Engineer: The target is a DUF2507 domain-containing protein from Bacillaceae.

Target sequence: MVSTKLLKIDDLKQLHASGAGYDMIRYIGLPDILGKERDTMLYFMGKSLARKFEIETLEDIYSIFSILGWGRLELVKEKKKQLTFHLLDDSIVLRLKGPLDVDFRLEAGFLAEAVQRITERECECQEEIHKRIHQVKFDCFYIE

Starting antibody Fv: VH: QITLKESGPTLVKPTQTLTLTCTFSGFEWIFKADRLSWIRQPPGKALEWLASIKHNDKKFYNPSLKSRLTVTKDTSKNQVVLTMTNMDPVDTATYYCARRYSRSYYYWGQGTLVTVSS VL: DIQMTQSPSSLSTSVGDRVTITCRASQDISNRLAWYQQKPGKAPKLLIYDATSLQSGVASRFSGSGSGTDFTFTISSLQPEDVATYFCQQSYSDSTTFGQGTKLEIK

A model of the two together, with the target as the first chain:
């Protein structure tokens, strides 16, 4: 990492960008550059992005998802071996109905690292797109 | 589904010690910033925070009541226990157990009314 | 100890009206403020956290604004089910404190 300075969530609240501009880079530009390994690389990029933030609480994760335009995240299930989150809101509905081939690999990688930070337990995250209800499910599984 | 349930005596005499138990279910207490807290509300009055405890056993007490309060936990039983000494009629209130993720109380028990009277 | 002062202490208004409740902190608490709804005989319910963020499952007619010392809670169009007492809470310090409450009624 070239920079060691952590990003503050509050500093990002002043930044505004078009949702379409983000979507074009995120779902077309970046996957085109990454090629065949995009799913794996996006996941690790998500983890790398999470390390740029000071993340201590669930509220921090929710705020980051909202500020970055990734959608409204909510924890829906807490089990011994896993956490389950849902991702929803108007932006998710529009993306899933829209013409772009969307993925949530970046968000899954981010969430895995963020959950590891707030629980101090190693975990990995799987995403599942539920197109019929316009929702994304994330399952974060603890390694031990 | 996450639940918190307060239990203990509903009537206590002045000078006695109150012991209340919060039994929780529906979550694994694993978030390092997560707190289980005791909060009381005298009839018709504001909420007053009493004590909190984290999974790592770090404890927090309302400074004005600290000498009278002890909070403990037994994670094998999914319980948090409040002990409040030297009860007085002014301590009559509904006592709540609540879960705080870091800053806000997302889940509350139904509360238990404790009356302090001769 | 951070004191939270709410205004007004009670309010009676009509269905469909806009409702505004304010909360003032005795010191700068950044955005570390929550709003709760409490119906008679029930525990409080979280509506808004971090001053402006709507809790999951809460109707969009509820909103919050402010930072620092002055905070506002708004119901854009009052509904019959909104009859309750509303409280603010600061989470800036470990010694969290609550406002005294605002009783909302429909006339």
């Amino acid at each position: 990492m070239v920079s060691t300075k952590l990003l503050k969530i509050d500093d990002l609240k002043q930044l505004h960008a078009s949702g379409a501009g983000y979507d074009m880079i995120r779902y077309i530009g970046l996957p085109d550059i990454l090629g065949k390994e995009r799913d794996t690389m996006l996941y690790f990029m998500g983890k790398s992005l999470a390390r740029k933030f000071e993340i201590e609480t669930l509220e921090d994760i929710y705020s980051i998802f909202s500020i970055l335009g990734w959608g409204r995240l909510e924890l829906v299930k807490e089990k011994k071996k896993q956490l389950t989150f849902h991702l929803l809101d108007d932006s998710i509905v529009l993306r899933l109905k829209g013409p772009l081939d969307v993925d949530f690999r970046l968000e899954a990688g981010f969430l895995a690292e963020a959950v590891q930070r707030i629980t101090e337990r190693e975990c990995e995250c799987q995403e599942e797109i539920h197109k019929r209800i316009h929702q994304v499910k994330f399952d974060c599984f603890y390694i031990e | 589904q996450i639940t918190l349930k307060e239990s203990g005596p509903t009537l206590v005499k002045p000078t006695q010690t109150l012991t209340l138990t919060c039994t929780f279910s529906g979550f694994e207490w694993i978030f390092k910033a997560d707190r289980l807290s005791w909060i009381r509300q005298p009839p018709g009055k504001a909420l007053e925070w009493l004590a909190s405890i984290k999974h790592n056993d770090k404890k927090f007490y309302n400074p004005s009541l600290k000498s009278r309060l002890t909070v403990t936990k037994d994670t094998s039983k999914n319980q948090v226990v409040l002990t409040m000494t030297n009860m007085d009629p002014v301590d009559t209130a509904t006592y709540y157990c609540a879960r705080r993720y870091s800053r806000s109380y997302y889940y509350w028990g139904q509360g238990t009314l404790v009356t302090v009277s001769s | 100890d951070i004191q939270m002062t709410q205004s007004p202490s009670s309010l009676s208004t009509s269905v469909g009206d806009r409702v505004t409740i304010t909360c003032r902190a005795s010191q700068d608490i950044s955005n570390r403020l929550a709003w709760y709804q409490q119906k008679p005989g029930k525990a409080p319910k979280l509506l808004i956290y971090d001053a402006t963020s709507l809790q999951s499952g809460v109707a969009s007619r509820f909103s919050g604004s402010g930072s620092g010392t002055d905070f506002t809670f708004t119901i854009s169009s009052l509904q019959p089910e909104d009859v309750a007492t509303y409280f603010c809470q600061q989470s800036y310090s470990d010694s969290t404190t609550f406002g005294q409450g605002t009783k909302l009624e429909i006339k």

Analyst: All structures and binding changes here are computed predictions, unconfirmed by measurement.

Engineer: Numbering each chain sequentially, with H: and L: marking the antibody's heavy and light chains, what is the net effect of H:glycine 26 to threonine with H:phenylalanine 31 to leucine?

Analyst: A large predicted loss. H:Gly26 only grazes target Glu78, but H:Phe31 nestles among target Leu58, Leu75, Leu83, Ile118 and Thr119. Leucine may underfill that mostly hydrophobic patch, though the mutant has no reliable pose to show it.

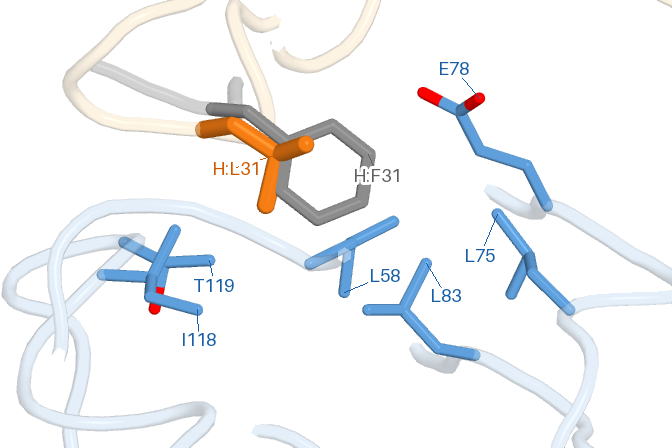
H:phenylalanine 31 to leucine, with the old side chain gray, the new one orange, and target residues including Leu75, Leu83 and Ile118 blue. Here and below, any dashes link polar atoms that lie close in one sampled model; a bond that most other predictions lack is treated as absent in the text.

Engineer: Might H:tyrosine 101 to lysine with H:serine 104 to arginine bind more poorly than the start?

Analyst: Yes, much poorer binding is expected. H:Tyr101 rests against target Leu58 and hydrogen-bonds to target Glu78, while H:Ser104 skims target Glu59. The new contacts are uncertain, but positive charge near these acids apparently cannot replace what is lost.

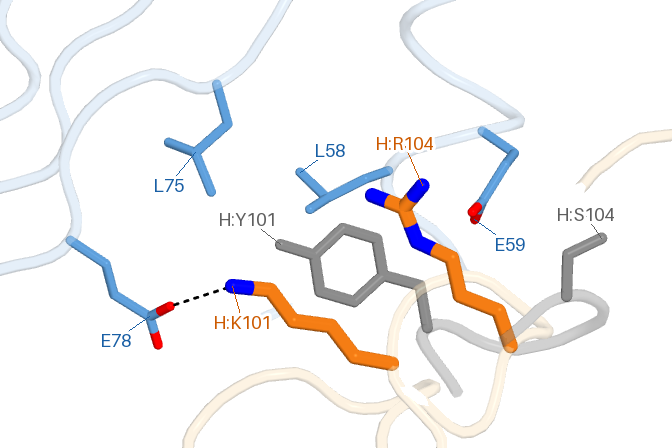
H:tyrosine 101 to lysine and H:serine 104 to arginine, near target Leu58, Glu59 and Glu78.

Engineer: Is binding better after H:glutamate 28 to serine, H:alanine 33 to glycine and H:tyrosine 101 to alanine?

Analyst: No, it is predicted to be far worse. All three trim side chains that meet the target, at its Lys80, Glu56 and Leu58 respectively. Lost packing is plausible, but the complex cannot be modelled confidently.

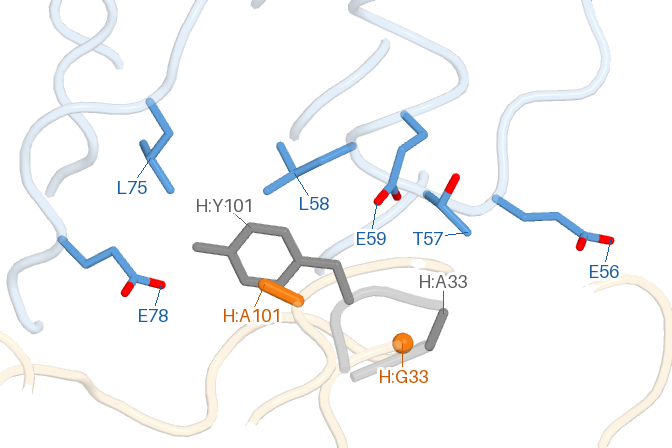
H:tyrosine 101 to alanine and H:alanine 33 to glycine, near target Glu56, Leu58 and Glu78.

Engineer: True or false: H:glycine 26 to asparagine, H:tyrosine 106 to histidine and L:asparagine 31 to aspartate would outperform the start.

Analyst: False, this design is predicted to underperform. H:His106 keeps the tyrosine's hydrogen bond and packing with target Glu59, and H:Asn26 makes no lasting contact. L:Asp31 turns a faint contact with target Lys13 into a salt bridge, but repulsion from nearby target Asp10 may offset it.

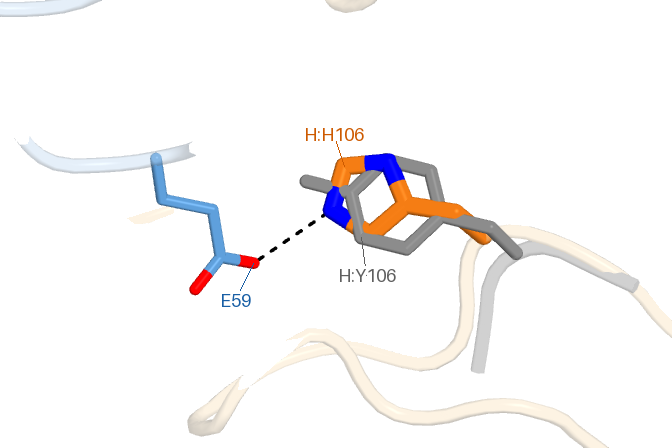
H:tyrosine 106 to histidine, beside target Glu59.

Engineer: I'm curious whether H:alanine 33 to lysine, H:tyrosine 101 to phenylalanine and H:serine 102 to aspartate leave the target bound more firmly.

Analyst: No, far less firmly, by prediction. Phenylalanine lacks the hydroxyl that bonds to target Glu78, and aspartate replaces a serine lying against target Thr57, in an acidic stretch. Either could hurt, but no dependable pose emerges.

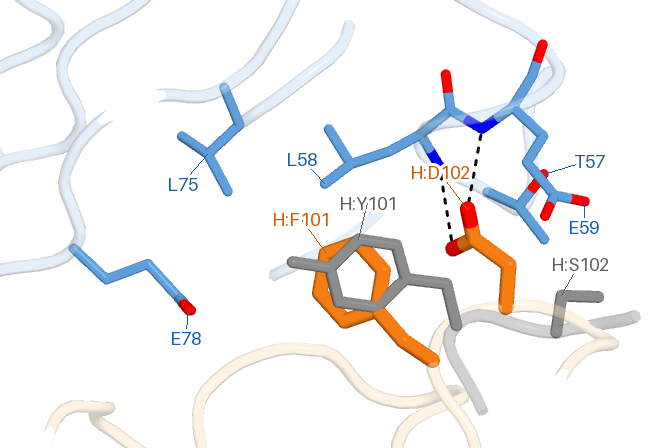
H:tyrosine 101 to phenylalanine and H:serine 102 to aspartate, near target Thr57, Leu58 and Glu78.

Engineer: Were the binder to carry H:alanine 33 to asparagine, H:histidine 55 to arginine and L:threonine 96 to valine, how would it fare?

Analyst: Better in the predictions, making it the best design so far. H:Asn33 hydrogen-bonds to the backbone of target Glu56, which alanine only brushed. Where histidine had no stable contact, the longer H:Arg55 reaches the backbone of target Thr119 and forms a salt bridge with target Glu120. H:Lys32 switches its salt bridge from that residue to target Glu56, so pairing both acids may explain the gain. L:Val96, like the threonine, stays off the target.

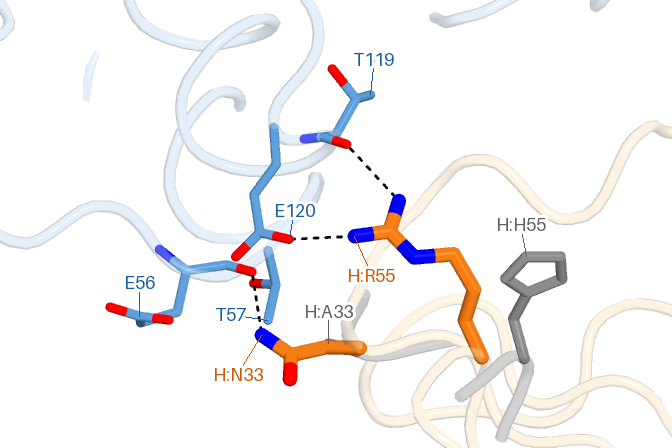
H:alanine 33 to asparagine and H:histidine 55 to arginine, near target Glu56, Thr119 and Glu120.

Engineer: Building on that design, what is the net effect of H:glycine 26 to serine, H:isoleucine 30 to valine and H:serine 104 to glycine?

Analyst: A predicted gain, so all three carry forward. H:Val30 only skims target Leu83, Thr119 and Tyr142, where isoleucine packed, and the other two positions remain marginal. H:Lys32 gains packing against target Glu56, but the contacts do not clearly explain the improvement.

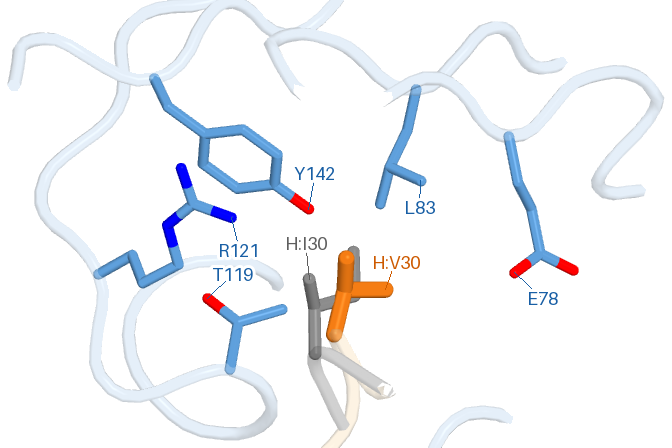
H:isoleucine 30 to valine, near target Leu83, Thr119 and Tyr142.

Engineer: Might returning H:serine 26 to glycine, along with H:tryptophan 29 to methionine, weaken binding?

Analyst: No, better binding is expected, and both are kept. Position 26 grazes target Glu78 either way, and neither residue at 29 holds a target contact. H:Asn33 now leans on target Thr57, so the benefit may come indirectly, through the shape of CDR-H1.

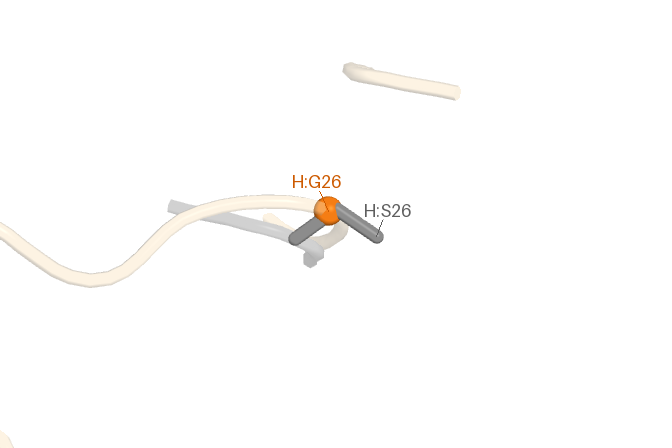
H:serine 26 to glycine, with no target residue close enough to draw.

Engineer: Is binding better after H:tyrosine 101 to leucine and L:glutamine 55 to lysine?

Analyst: No, it is predicted to be worse. Leucine loses the hydrogen bond to target Glu78 and hardly reaches target Leu58, suggesting that hydrophobicity alone is insufficient. L:Lys55 also loses a backbone hydrogen bond to target Arg72, so either mutation could be responsible.

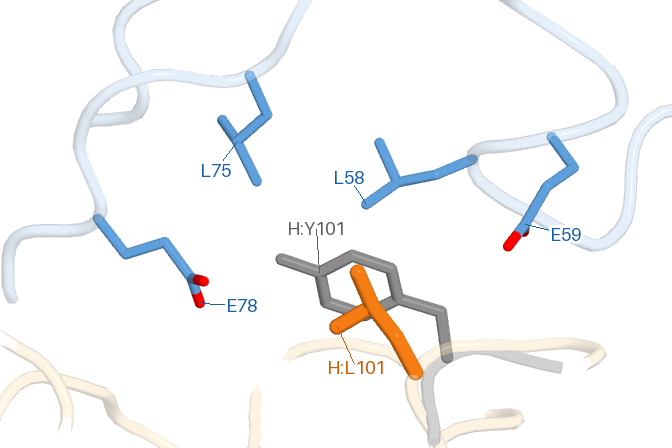
H:tyrosine 101 to leucine, near target Leu58, Leu75 and Glu78.

Engineer: True or false: H:phenylalanine 27 to histidine, H:tyrosine 101 to isoleucine and H:serine 102 to lysine would beat the best design so far.

Analyst: False, it is predicted to fall far short. H:Phe27 and H:Tyr101 both engage target Glu78, and H:Ser102 sits against target Thr57. Disturbing both spots may be too much, though no trustworthy pose shows the new contacts.

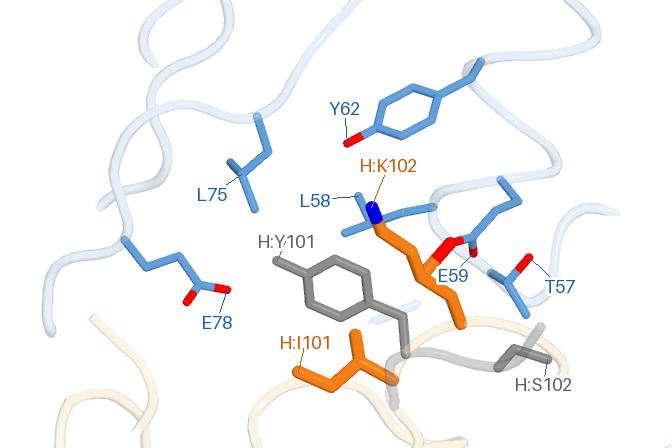
H:tyrosine 101 to isoleucine and H:serine 102 to lysine, near target Thr57, Leu58 and Glu78.

Engineer: Do H:arginine 103 to asparagine and L:aspartate 50 to histidine leave the target bound more firmly?

Analyst: No, much less firmly, as modelled. H:Asn103 keeps the backbone hydrogen bond to target Glu59 but loses arginine's packing there and its salt bridge to target Asp60. L:His50 packs against target Glu59, which aspartate scarcely met, and bonds to target Ser63. Those gains seem too small to make up for the lost charge pair.

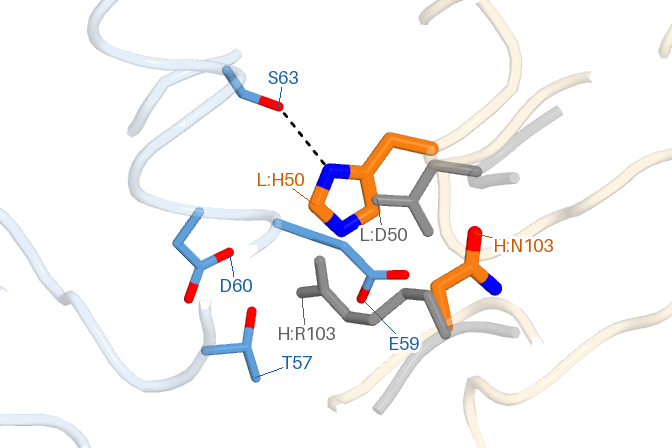
H:arginine 103 to asparagine and L:aspartate 50 to histidine, near target Glu59, Asp60 and Ser63.

Engineer: How would the binder fare with H:glutamate 28 to phenylalanine, H:arginine 55 to asparagine and H:serine 102 to tyrosine?

Analyst: Far worse than the best design so far, by prediction. H:Phe28 replaces glancing contacts with packing on target Lys79 and Lys80, and H:Tyr102 still meets target Thr57. But the shorter, neutral H:Asn55 loses both links to target Thr119 and Glu120, a plausible contributor.

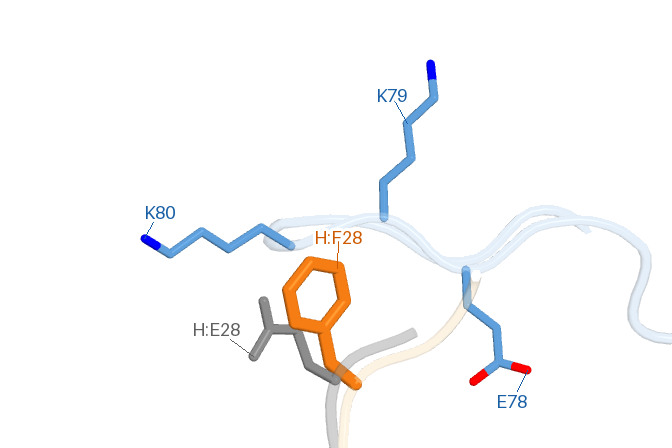
H:glutamate 28 to phenylalanine, near target Glu78, Lys79 and Lys80.

Engineer: What is the net effect of H:glutamate 28 to glutamine, H:phenylalanine 31 to tryptophan and H:lysine 32 to glutamine?

Analyst: A large predicted loss. H:Glu28 is peripheral here, but tryptophan may crowd the patch that H:Phe31 fills, and glutamine cannot keep the salt bridge from H:Lys32 to target Glu56. Without a reliable pose, the cause remains uncertain.

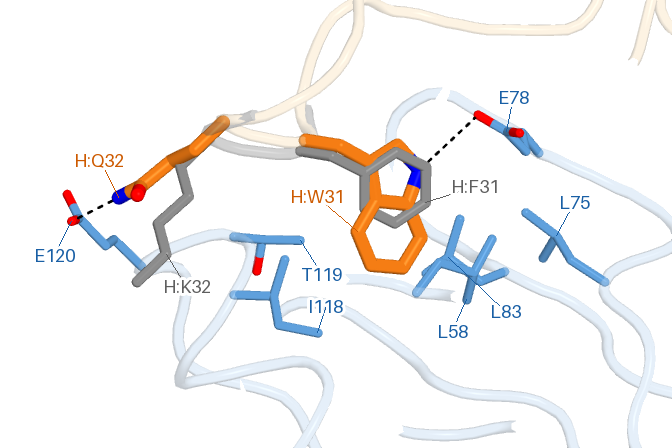
H:phenylalanine 31 to tryptophan and H:lysine 32 to glutamine, near target Leu75, Ile118 and Glu120.

Engineer: Might H:aspartate 34 to glutamate, H:serine 102 to glycine and H:glycine 104 to serine bind more poorly?

Analyst: No, this design is expected to bind better, and it is kept. H:Gly102 gives up packing on target Thr57, but its backbone and that of H:Ser104 now hydrogen-bond to target Glu59, perhaps because glycine lets CDR-H3 adjust. Position 34 still has no stable contact. Elsewhere, H:Glu28 forms a salt bridge with target Lys80, H:Asn33 adds a bond to target Glu56 and H:Tyr101 reaches target Leu75. H:Phe31 loses its packing on target Leu58, as does H:Asn33 on target Thr57.

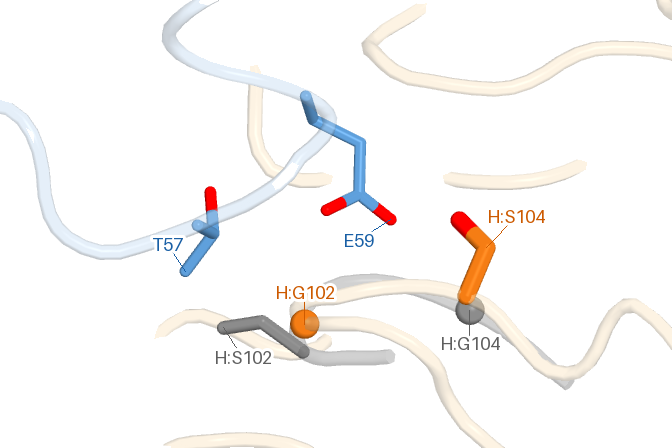
H:serine 102 to glycine and H:glycine 104 to serine, near target Thr57 and Glu59.

Engineer: Which design is best overall?

Analyst: That one, predicted to bind far better than the start. Its new residues are H:Met29, H:Val30, H:Asn33, H:Glu34, H:Arg55, H:Gly102 and L:Val96.

Final sequence: VH: QITLKESGPTLVKPTQTLTLTCTFSGFEMVFKNERLSWIRQPPGKALEWLASIKRNDKKFYNPSLKSRLTVTKDTSKNQVVLTMTNMDPVDTATYYCARRYGRSYYYWGQGTLVTVSS VL: DIQMTQSPSSLSTSVGDRVTITCRASQDISNRLAWYQQKPGKAPKLLIYDATSLQSGVASRFSGSGSGTDFTFTISSLQPEDVATYFCQQSYSDSVTFGQGTKLEIK

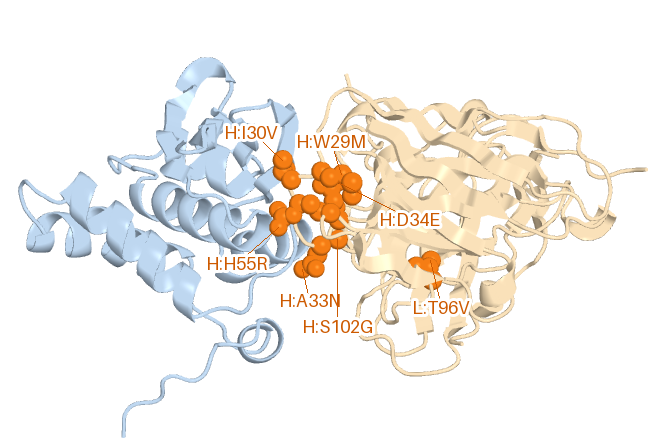
The final complex, with the target pale blue, the binder pale orange and side chains that differ from the start as orange spheres.

Engineer: What does this target want from a binder?

Analyst: The predictions favor an aromatic core surrounded by partners for the target's acids. H:Phe31 covers target Leu75, Leu83 and Ile118, while H:Tyr101 offers a ring to target Leu58 and a hydroxyl to target Glu78. Long, positive side chains at H:Lys32, H:Arg55, H:Arg99 and H:Arg103 pair with target Glu56, Glu120, Glu78 and Asp60 respectively, and acidic H:Glu28 meets target Lys80.

They also favor hydrogen-bond donors: H:Asn33 for target Glu56, L:Ser56 for target Glu74, and H:Tyr106 plus the backbones of small H:Gly102 and H:Ser104 for target Glu59, against which L:Tyr49 packs.

They disfavor replacing H:Phe31 or H:Tyr101, even conservatively, neutralizing H:Lys32, H:Arg55 or H:Arg103, and putting bulky or charged residues at H:102. Every design combines mutations, so each single-position preference is an inference.